# Antibody Fv designs against a SnoaL-like protein

The starting design is an antibody Fv set against a SnoaL-like domain-containing protein from the Mycobacterium simiae complex. All structures and binding effects here are computed, and none has been tested experimentally.

Target: MTELNHPQPQLVFDIVDTMDVDKLATLFAEGARVVFGNQAPYVGQEAIKRGAKDFFDTIAGLKHTLMRVWEVGDDTIAHVEATYQRKDGTEVSLPVATIYHTNGDGKIDDYRVFFDVTPIYM

Starting Fv: VH: EVQLLESGGGLEQPGGSLRLSCVVSGFTEKPIMENWVRQAPGKGLEWVAIILPVGNLTYHADSVKGRFTISRDDSKNTLFLQMNNLRAEDTAVYYCTTEIITKKNGYTYFWGQGTLVTVSS VL: DIVMTQSPLSLPVSPGEPASISCRSTQSLLFEDRNLLDWYLQKPGQSPQLLIYLASNRASGVPDRFSGSGSGTYFTLKISRVEAEDFGVYYCVQRLEFPYTFGQGTKLEIK

A model of the two together, with the target as the first chain:
């Protein structure tokens, strides 16, 4: 019963890969917290959309490939390979760890992305 | 057409402070990196500081770390360099730079005209 | 820090002649099949302008008489036929790691 109460990682990343901030926001609880790399947290729907838009506006495409997933209670830990397409058509692939917590309503209320963003802009 | 307009240079005493500004206009794409680069009179180019707008990550050259701070005001498309505890060796023309990536032109770099900072007793 | 060494430091040349400038780094600048090395020209009294990015790509508006080559630790900028507007100081710069570092400059000057 508990395994079907929260978003599956493949569905989550498929939505992130659309680079649609309004679709992305549907994953998150109203007071959700997103941490992207070493940045200060984005808290709440408007801050999350603004942060996502700022990032998405620097790239042309995004694709997550799931490598491994661990589920521990309401926490999901995903090791992914994230491929970023630059605006000139070149690409870079980076190892990423994403950890998210799902609340009782099936929304993500804490979402953390651990990676080094710099190679995208090299 | 993208333009970078620096201001805030001038004459200052050792130990003083200045704030340089660089107003960026005419974007076609979101900047991916912004820098300050300086050139002492008759010398070569020296990188001073960089900010990655995504992630709000900053890096400073060792020669200015702790004294200079790069920052950005997104609402005004303005890059800043706060320069504290100035030294004679900080005398230079300071350039701001902005980098974008476009499909048509690839990596494209824009440089301002430079603003002179003179630090002397 | 990565040290960038240019040669020669001064290059007298007559208009119409070729010119070649080299740049050597203390470590490889190759990252994901890309060489993180750019070339700039600073004309007298002007801001630097980008000529070549990623070792071999001409920047927009740069004439095709300019070409860049090399990989790893050794890079070359060539001008097939020098024109009057080409003289000034040429800089290479590495973008592999912070702090970014410039070569000392090569002054291309009329013979």
């Amino acid at each position: 019963m508990t395994e079907l109460n929260h978003p599956q990682p493949q569905l989550v990343f498929d939505i992130v890969d659309t680079m649609d901030v309004d679709k992305l926001a549907t994953l998150f609880a109203e007071g959700a917290r997103v941490v992207f790399g070493n940045q200060a947290p984005y808290v709440g729907q408007e801050a999350i959309k603004r942060g996502a838009k700022d990032f998405f506006d620097t790239i042309a495409g995004l694709k997550h490939t799931l490598m491994r997933v661990w589920e521990v209670g309401d926490d999901t830990i995903a090791h992914v390979e994230a491929t970023y397409q630059r605006k000139d058509g070149t690409e870079v692939s980076l190892p990423v760890a994403t950890i998210y917590h799902t609340n009782g309503d099936g929304k993500i209320d804490d979402y953390r992305v651990f990676f080094d963003v710099t190679p995208i802009y090299m | 057409e993208v333009q970078l307009l620096e201001s805030g240079g001038g004459l200052e005493q050792p130990g003083g402070s200045l704030r340089l500004s660089c107003v960026v206009s005419g974007f076609t794409e979101k900047p991916i990196m912004e820098n300050w680069v300086r050139q002492a009179p008759g010398k070569g180019l020296e990188w001073v500081a960089i900010i990655l707008p995504v992630g709000n990550l900053t890096y400073h050259a060792d020669s200015v770390k702790g004294r200079f701070t790069i920052s950005r005001d997104d609402s005004k498309n303005t890059l800043f360099l706060q320069m504290n505890n100035l030294r004679a060796e900080d005398t230079a023309v300071y350039y701001c730079t902005t980098e974008i990536i476009t499909k048509k032109n690839g990596y494209t770099y824009f440089w301002g005209q430079g603003t002179l900072v003179t630090v002397s007793s | 820090d990565i040290v960038m060494t240019q040669s020669p430091l001064s290059l007298p040349v007559s208009p119409g002649e070729p010119a070649s400038i080299s740049c050597r780094s203390t470590q490889s600048l190759l990252f994901e099949d890309r060489n993180l090395l750019d070339w700039y020209l600073q004309k007298p009294g002007q801001s630097p302008q980008l000529l070549i990015y990623l070792a071999s790509n001409r920047a927009s508006g740069v004439p095709d008489r300019f070409s860049g080559s090399g990989s790893g630790t050794y890079f070359t900028l060539k001008i097939s036929r020098v024109e009057a507007e080409d003289f000034g100081v040429y800089y290479c710069v590495q973008r592999l790691e912070f702090p970014y570092t410039f070569g000392q400059g090569t002054k291309l000057e009329i013979k």

Numbering is sequential along each chain. Both chains gather around the target's last residues, T118 to M122. Heavy-chain CDR-H1 and CDR-H2 also reach the helix bearing D54, F55 and T58, while CDR-H3 lies against R86, K87 and D88. Each design mutates the template, meaning the best design so far.

## Heavy-chain E99->N, light-chain Y100->I

This pair is predicted to be beneficial and becomes the template. Heavy-chain E99 in CDR-H3 only grazes target Y121, and neither new residue holds a steady contact. Any benefit is probably indirect: heavy-chain M33 now meets target M122, and heavy-chain P53 meets T58.

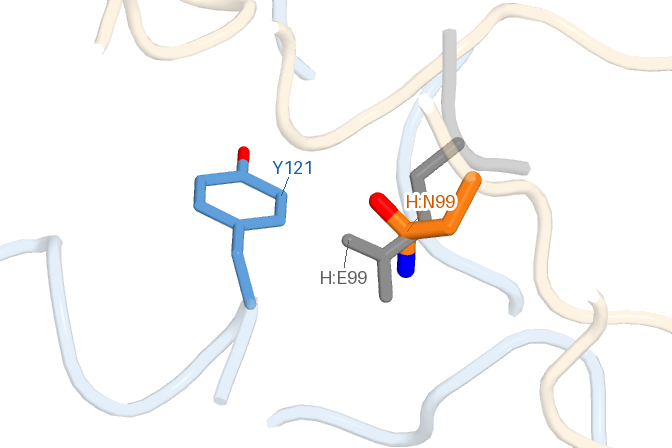
Heavy-chain E99->N near target Y121, with the old side chain gray, the new one orange and target residues blue. Each close-up shows one of several predicted models, with close polar atoms joined by dashes; the description keeps to bonds found in a majority of the models.

## Heavy-chain G55->Y, light-chain R34->N

The design ranks far worse and is dropped. In CDR-H2, tyrosine trades the glycine's backbone hydrogen bond to target Q39 for contacts with F36, Q39, V117 and Y121. In CDR-L1, asparagine touches T90 but lacks the arginine's hydrogen bond to the M122 backbone. Heavy-chain K30 and P53 also leave T58, so the added bulk may displace its neighbors.

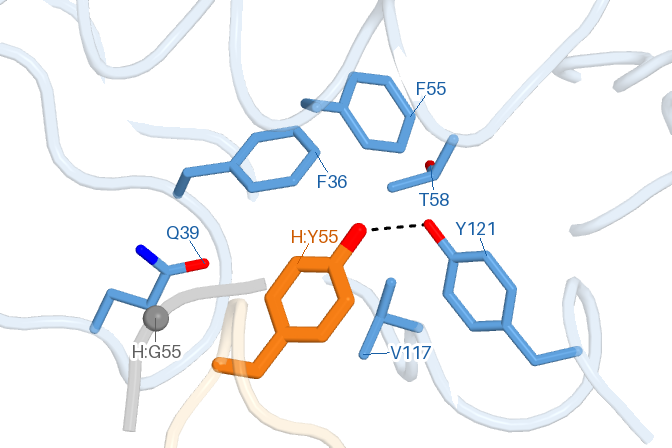
Heavy-chain G55->Y among target F36, Q39, V117 and Y121.

## Heavy-chain K30->Y and Y59->G

These mutations are computed to be strongly unfavorable, and the template stands. Tyrosine at CDR-H1 position 30 rests on target D54 and T58 without the lysine's hydrogen bond to the D54 backbone. Glycine removes a light touch on T118. Heavy-chain P53 and G55 lose contacts too, suggesting a disturbed CDR-H2.

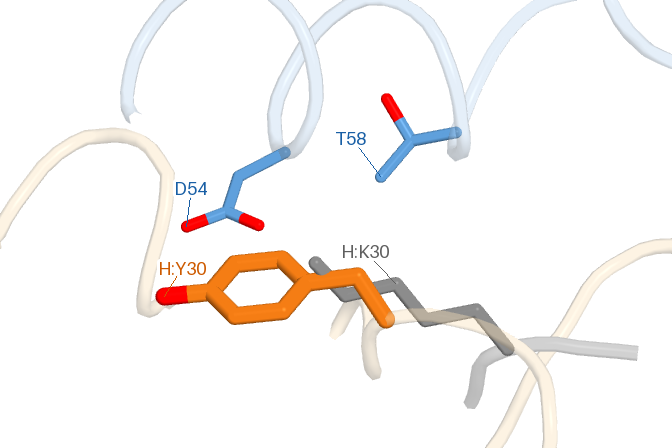
Heavy-chain K30->Y beside target D54 and T58.

## Heavy-chain G55->K and T102->N

The pair underperforms in silico and is not kept. Lysine preserves the backbone bond to target Q39, and position 102 still just brushes K87 and D88. Heavy-chain V54, however, loses F55. Both replacements of G55 accompany a setback, so this loop may prefer glycine, though neither is tested alone.

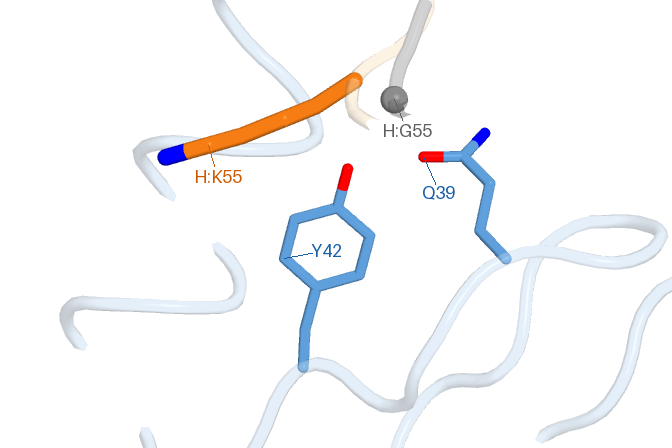
Heavy-chain G55->K near target Q39 and Y42.

## Heavy-chain P53->L, light-chain R34->D

Predicted binding is much weaker, so both are discarded. Proline sits against target T58 and Y121, whereas leucine holds neither. Aspartate removes the like-charge pairing of light-chain R34 with target R86, but also the bond to M122. As with asparagine, the arginine's reach may be worth more than relief from repulsion.

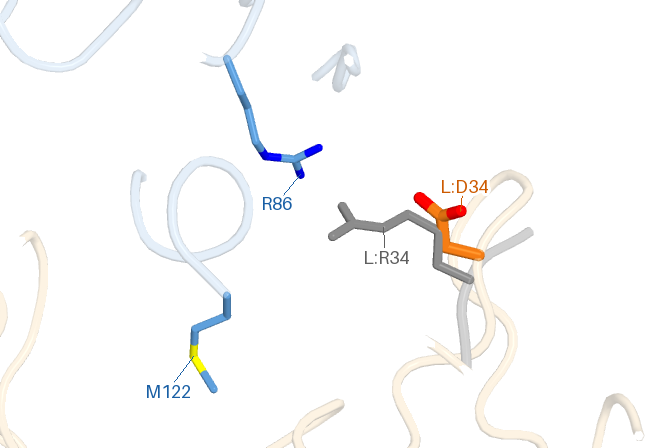
Light-chain R34->D near target R86 and M122.

## Heavy-chain N105->H, light-chain E32->Q

This design outperforms the template in silico and replaces it. In CDR-L1, glutamate barely reaches target V92 and S93, while glutamine hydrogen-bonds to the S93 backbone. Its amide can donate a hydrogen bond, which may suit this strand. Heavy-chain position 105 has no steady contact before or after.

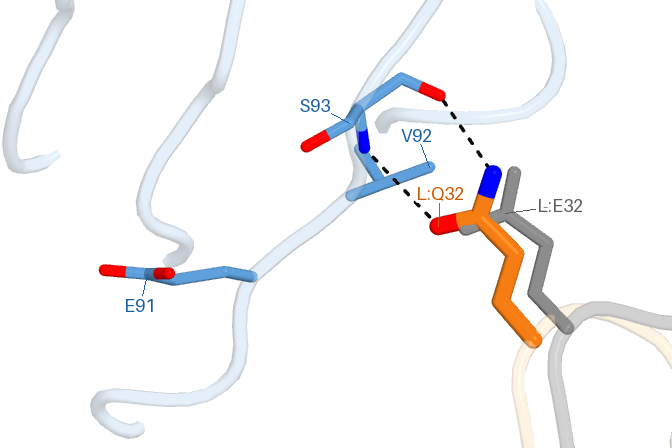
Light-chain E32->Q beside target E91, V92 and S93.

## Heavy-chain M33->T and I101->L

The combination ranks better and is carried forward. Threonine in CDR-H1 keeps target Y121 but releases M122, and leucine in CDR-H3 keeps R86 and D88 but releases K87. Hydrogen bonds from heavy-chain K30 and G55 also disappear, so the contacts do not explain the gain.

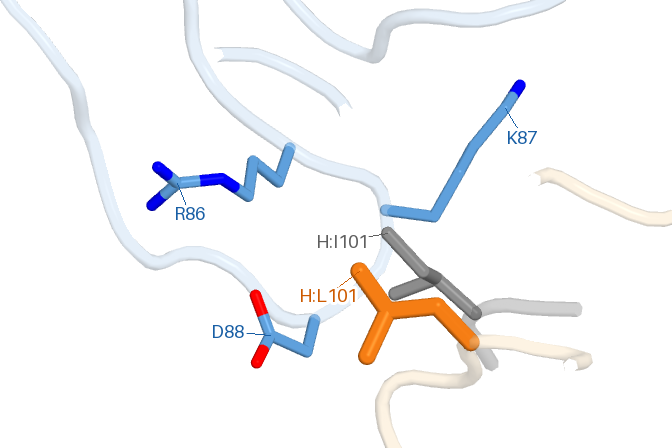
Heavy-chain I101->L against target R86, K87 and D88.

## Heavy-chain E34->R and I100->D

These mutations are predicted to be deleterious and are set aside. Neither position contacts the target steadily, before or after. Heavy-chain E29 gains a salt bridge to K87, but L101 leaves R86 and D88, so the altered charges may reposition CDR-H3.

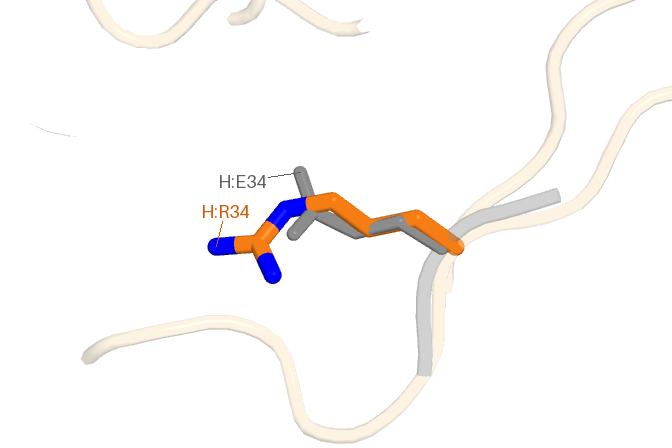
Heavy-chain E34->R, with no target residue close enough to draw.

## Heavy-chain K103->E, light-chain E97->Q

The result ranks worse, leaving the template unchanged. Heavy-chain K103 skims target K87 and D88, while glutamate makes no lasting contact, perhaps repelled by D88. Light-chain position 97 stays off the target. Heavy-chain L101 again loses R86.

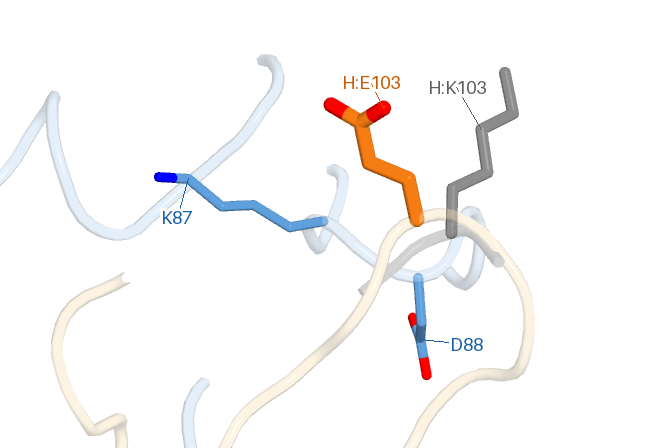
Heavy-chain K103->E near target K87 and D88.

## Heavy-chain L101->I, light-chain Q32->E

Restoring these starting residues is computed to be unfavorable, and neither is retained. Isoleucine contacts target K87 and D88 instead of R86 and D88. Glutamate also bonds to the S93 backbone here, so that bond alone cannot establish an advantage for glutamine. The heavy-chain K30 and G55 hydrogen bonds return without rescuing the design.

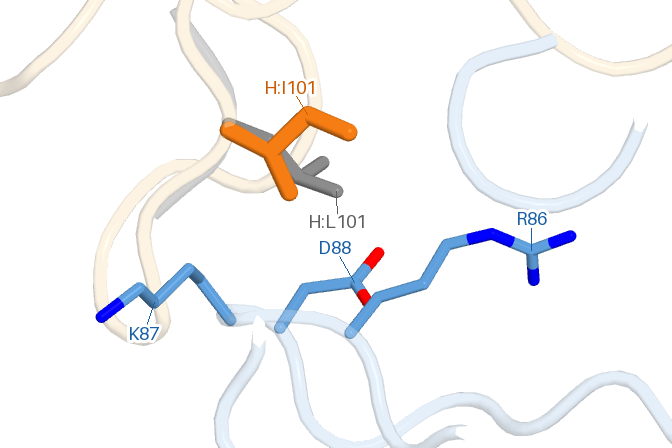
Heavy-chain L101->I beside target R86, K87 and D88.

## Light-chain F98->N and I100->D

This design is predicted to bind far more weakly and is dropped. In CDR-L3, phenylalanine covers target T118 and M122, but asparagine only grazes T118. Aspartate gives up a faint contact with M122, and light-chain R95 loses its hold there too. Polar side chains seem poorly suited to surrounding this methionine.

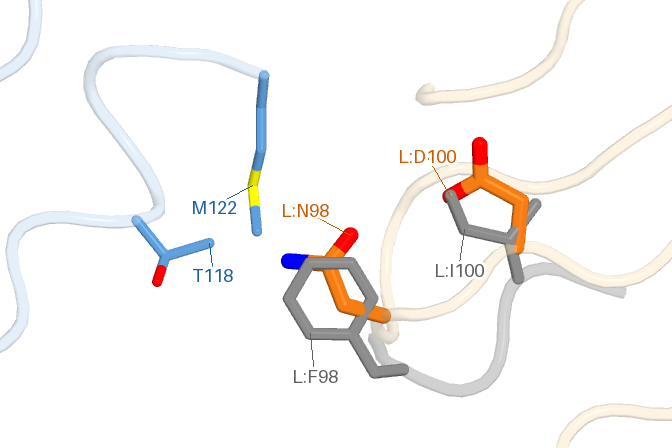
Light-chain F98->N and I100->D near target T118 and M122.

## Heavy-chain L101->I, light-chain R95->I

The pair underperforms in silico, so the template stays. Isoleucine at heavy-chain 101 keeps target R86 and D88 this time. At CDR-L3 position 95 it still touches M122 but cannot replace the arginine's hydrogen bond to that backbone. Heavy-chain Y107 loses its M122 bond as well, and these losses plausibly outweigh a new salt bridge from heavy-chain K30 to D54.

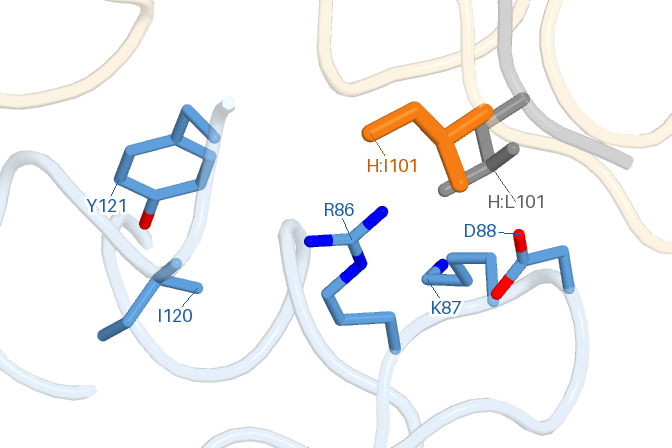
Heavy-chain L101->I with target R86, K87, D88, I120 and Y121.

## Heavy-chain T33->V and I50->R

The design ranks much worse and is not adopted. Valine keeps the threonine's contact with target Y121. In CDR-H2, I50 lies against M122, whereas arginine finds no steady partner. Swapping a hydrophobic contact for a long, charged side chain is the likelier cause.

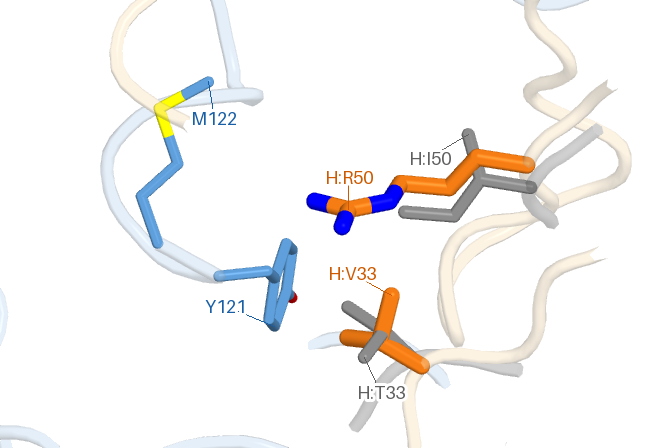
Heavy-chain T33->V and I50->R near target Y121 and M122.

## Light-chain L36->D and I100->T

These mutations are predicted to be strongly deleterious and are discarded. Both original residues lightly touch target M122, which aspartate still does and threonine does not. Heavy-chain Y107 loses its M122 bond, and L101 shifts from R86 and D88 to K87. Even marginal nonpolar residues may help shape this site.

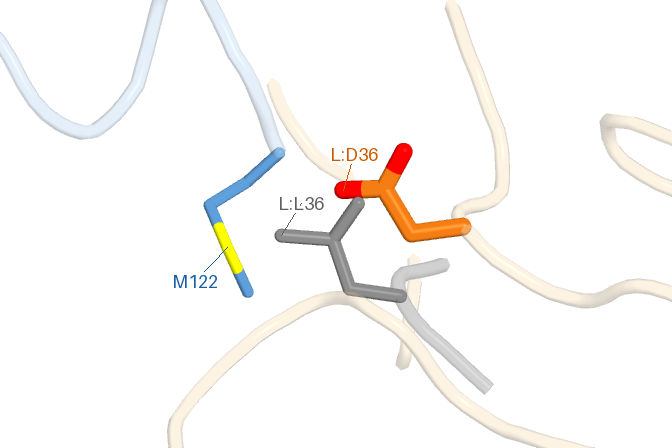
Light-chain L36->D beside target M122.

## The best design

The best design carries heavy-chain M33->T, E99->N, I101->L and N105->H with light-chain E32->Q and Y100->I. It ranks far better than the start, and its interface is predicted with confidence.

Final Fv: VH: EVQLLESGGGLEQPGGSLRLSCVVSGFTEKPITENWVRQAPGKGLEWVAIILPVGNLTYHADSVKGRFTISRDDSKNTLFLQMNNLRAEDTAVYYCTTNILTKKHGYTYFWGQGTLVTVSS VL: DIVMTQSPLSLPVSPGEPASISCRSTQSLLFQDRNLLDWYLQKPGQSPQLLIYLASNRASGVPDRFSGSGSGTYFTLKISRVEAEDFGVYYCVQRLEFPITFGQGTKLEIK

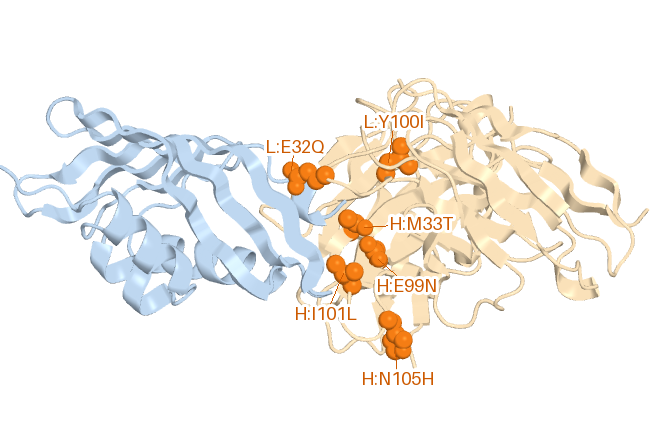
The final complex, with the target pale blue, the binder pale orange and side chains that differ from the start as orange spheres.

## What this target wants

Every design changes a pair of residues, so preferences at single positions remain inferences.

The predictions favor enclosing target M122 with nonpolar side chains: heavy-chain I50 and light-chain F98, flanked by light-chain L36 and I100. Its backbone takes hydrogen bonds from long donors, namely heavy-chain Y107 and light-chain R34 and R95. Target Y121 and the nearby F36, F55 and T58 suit compact residues, supplied by heavy-chain I32, T33, P53 and V54, with glycine at 55. Heavy-chain L52 and Y59 and light-chain F31 cover T118 and P119. At the edges, the models favor heavy-chain leucine 101 against R86 and D88, and light-chain glutamine 32 beside S93.

They argue against making the nonpolar lining around M122 polar or charged, shortening the arginines that reach its backbone, or enlarging heavy-chain positions 53 and 55. Extra contacts toward Q39, D54 or K87 do not reliably improve predicted binding.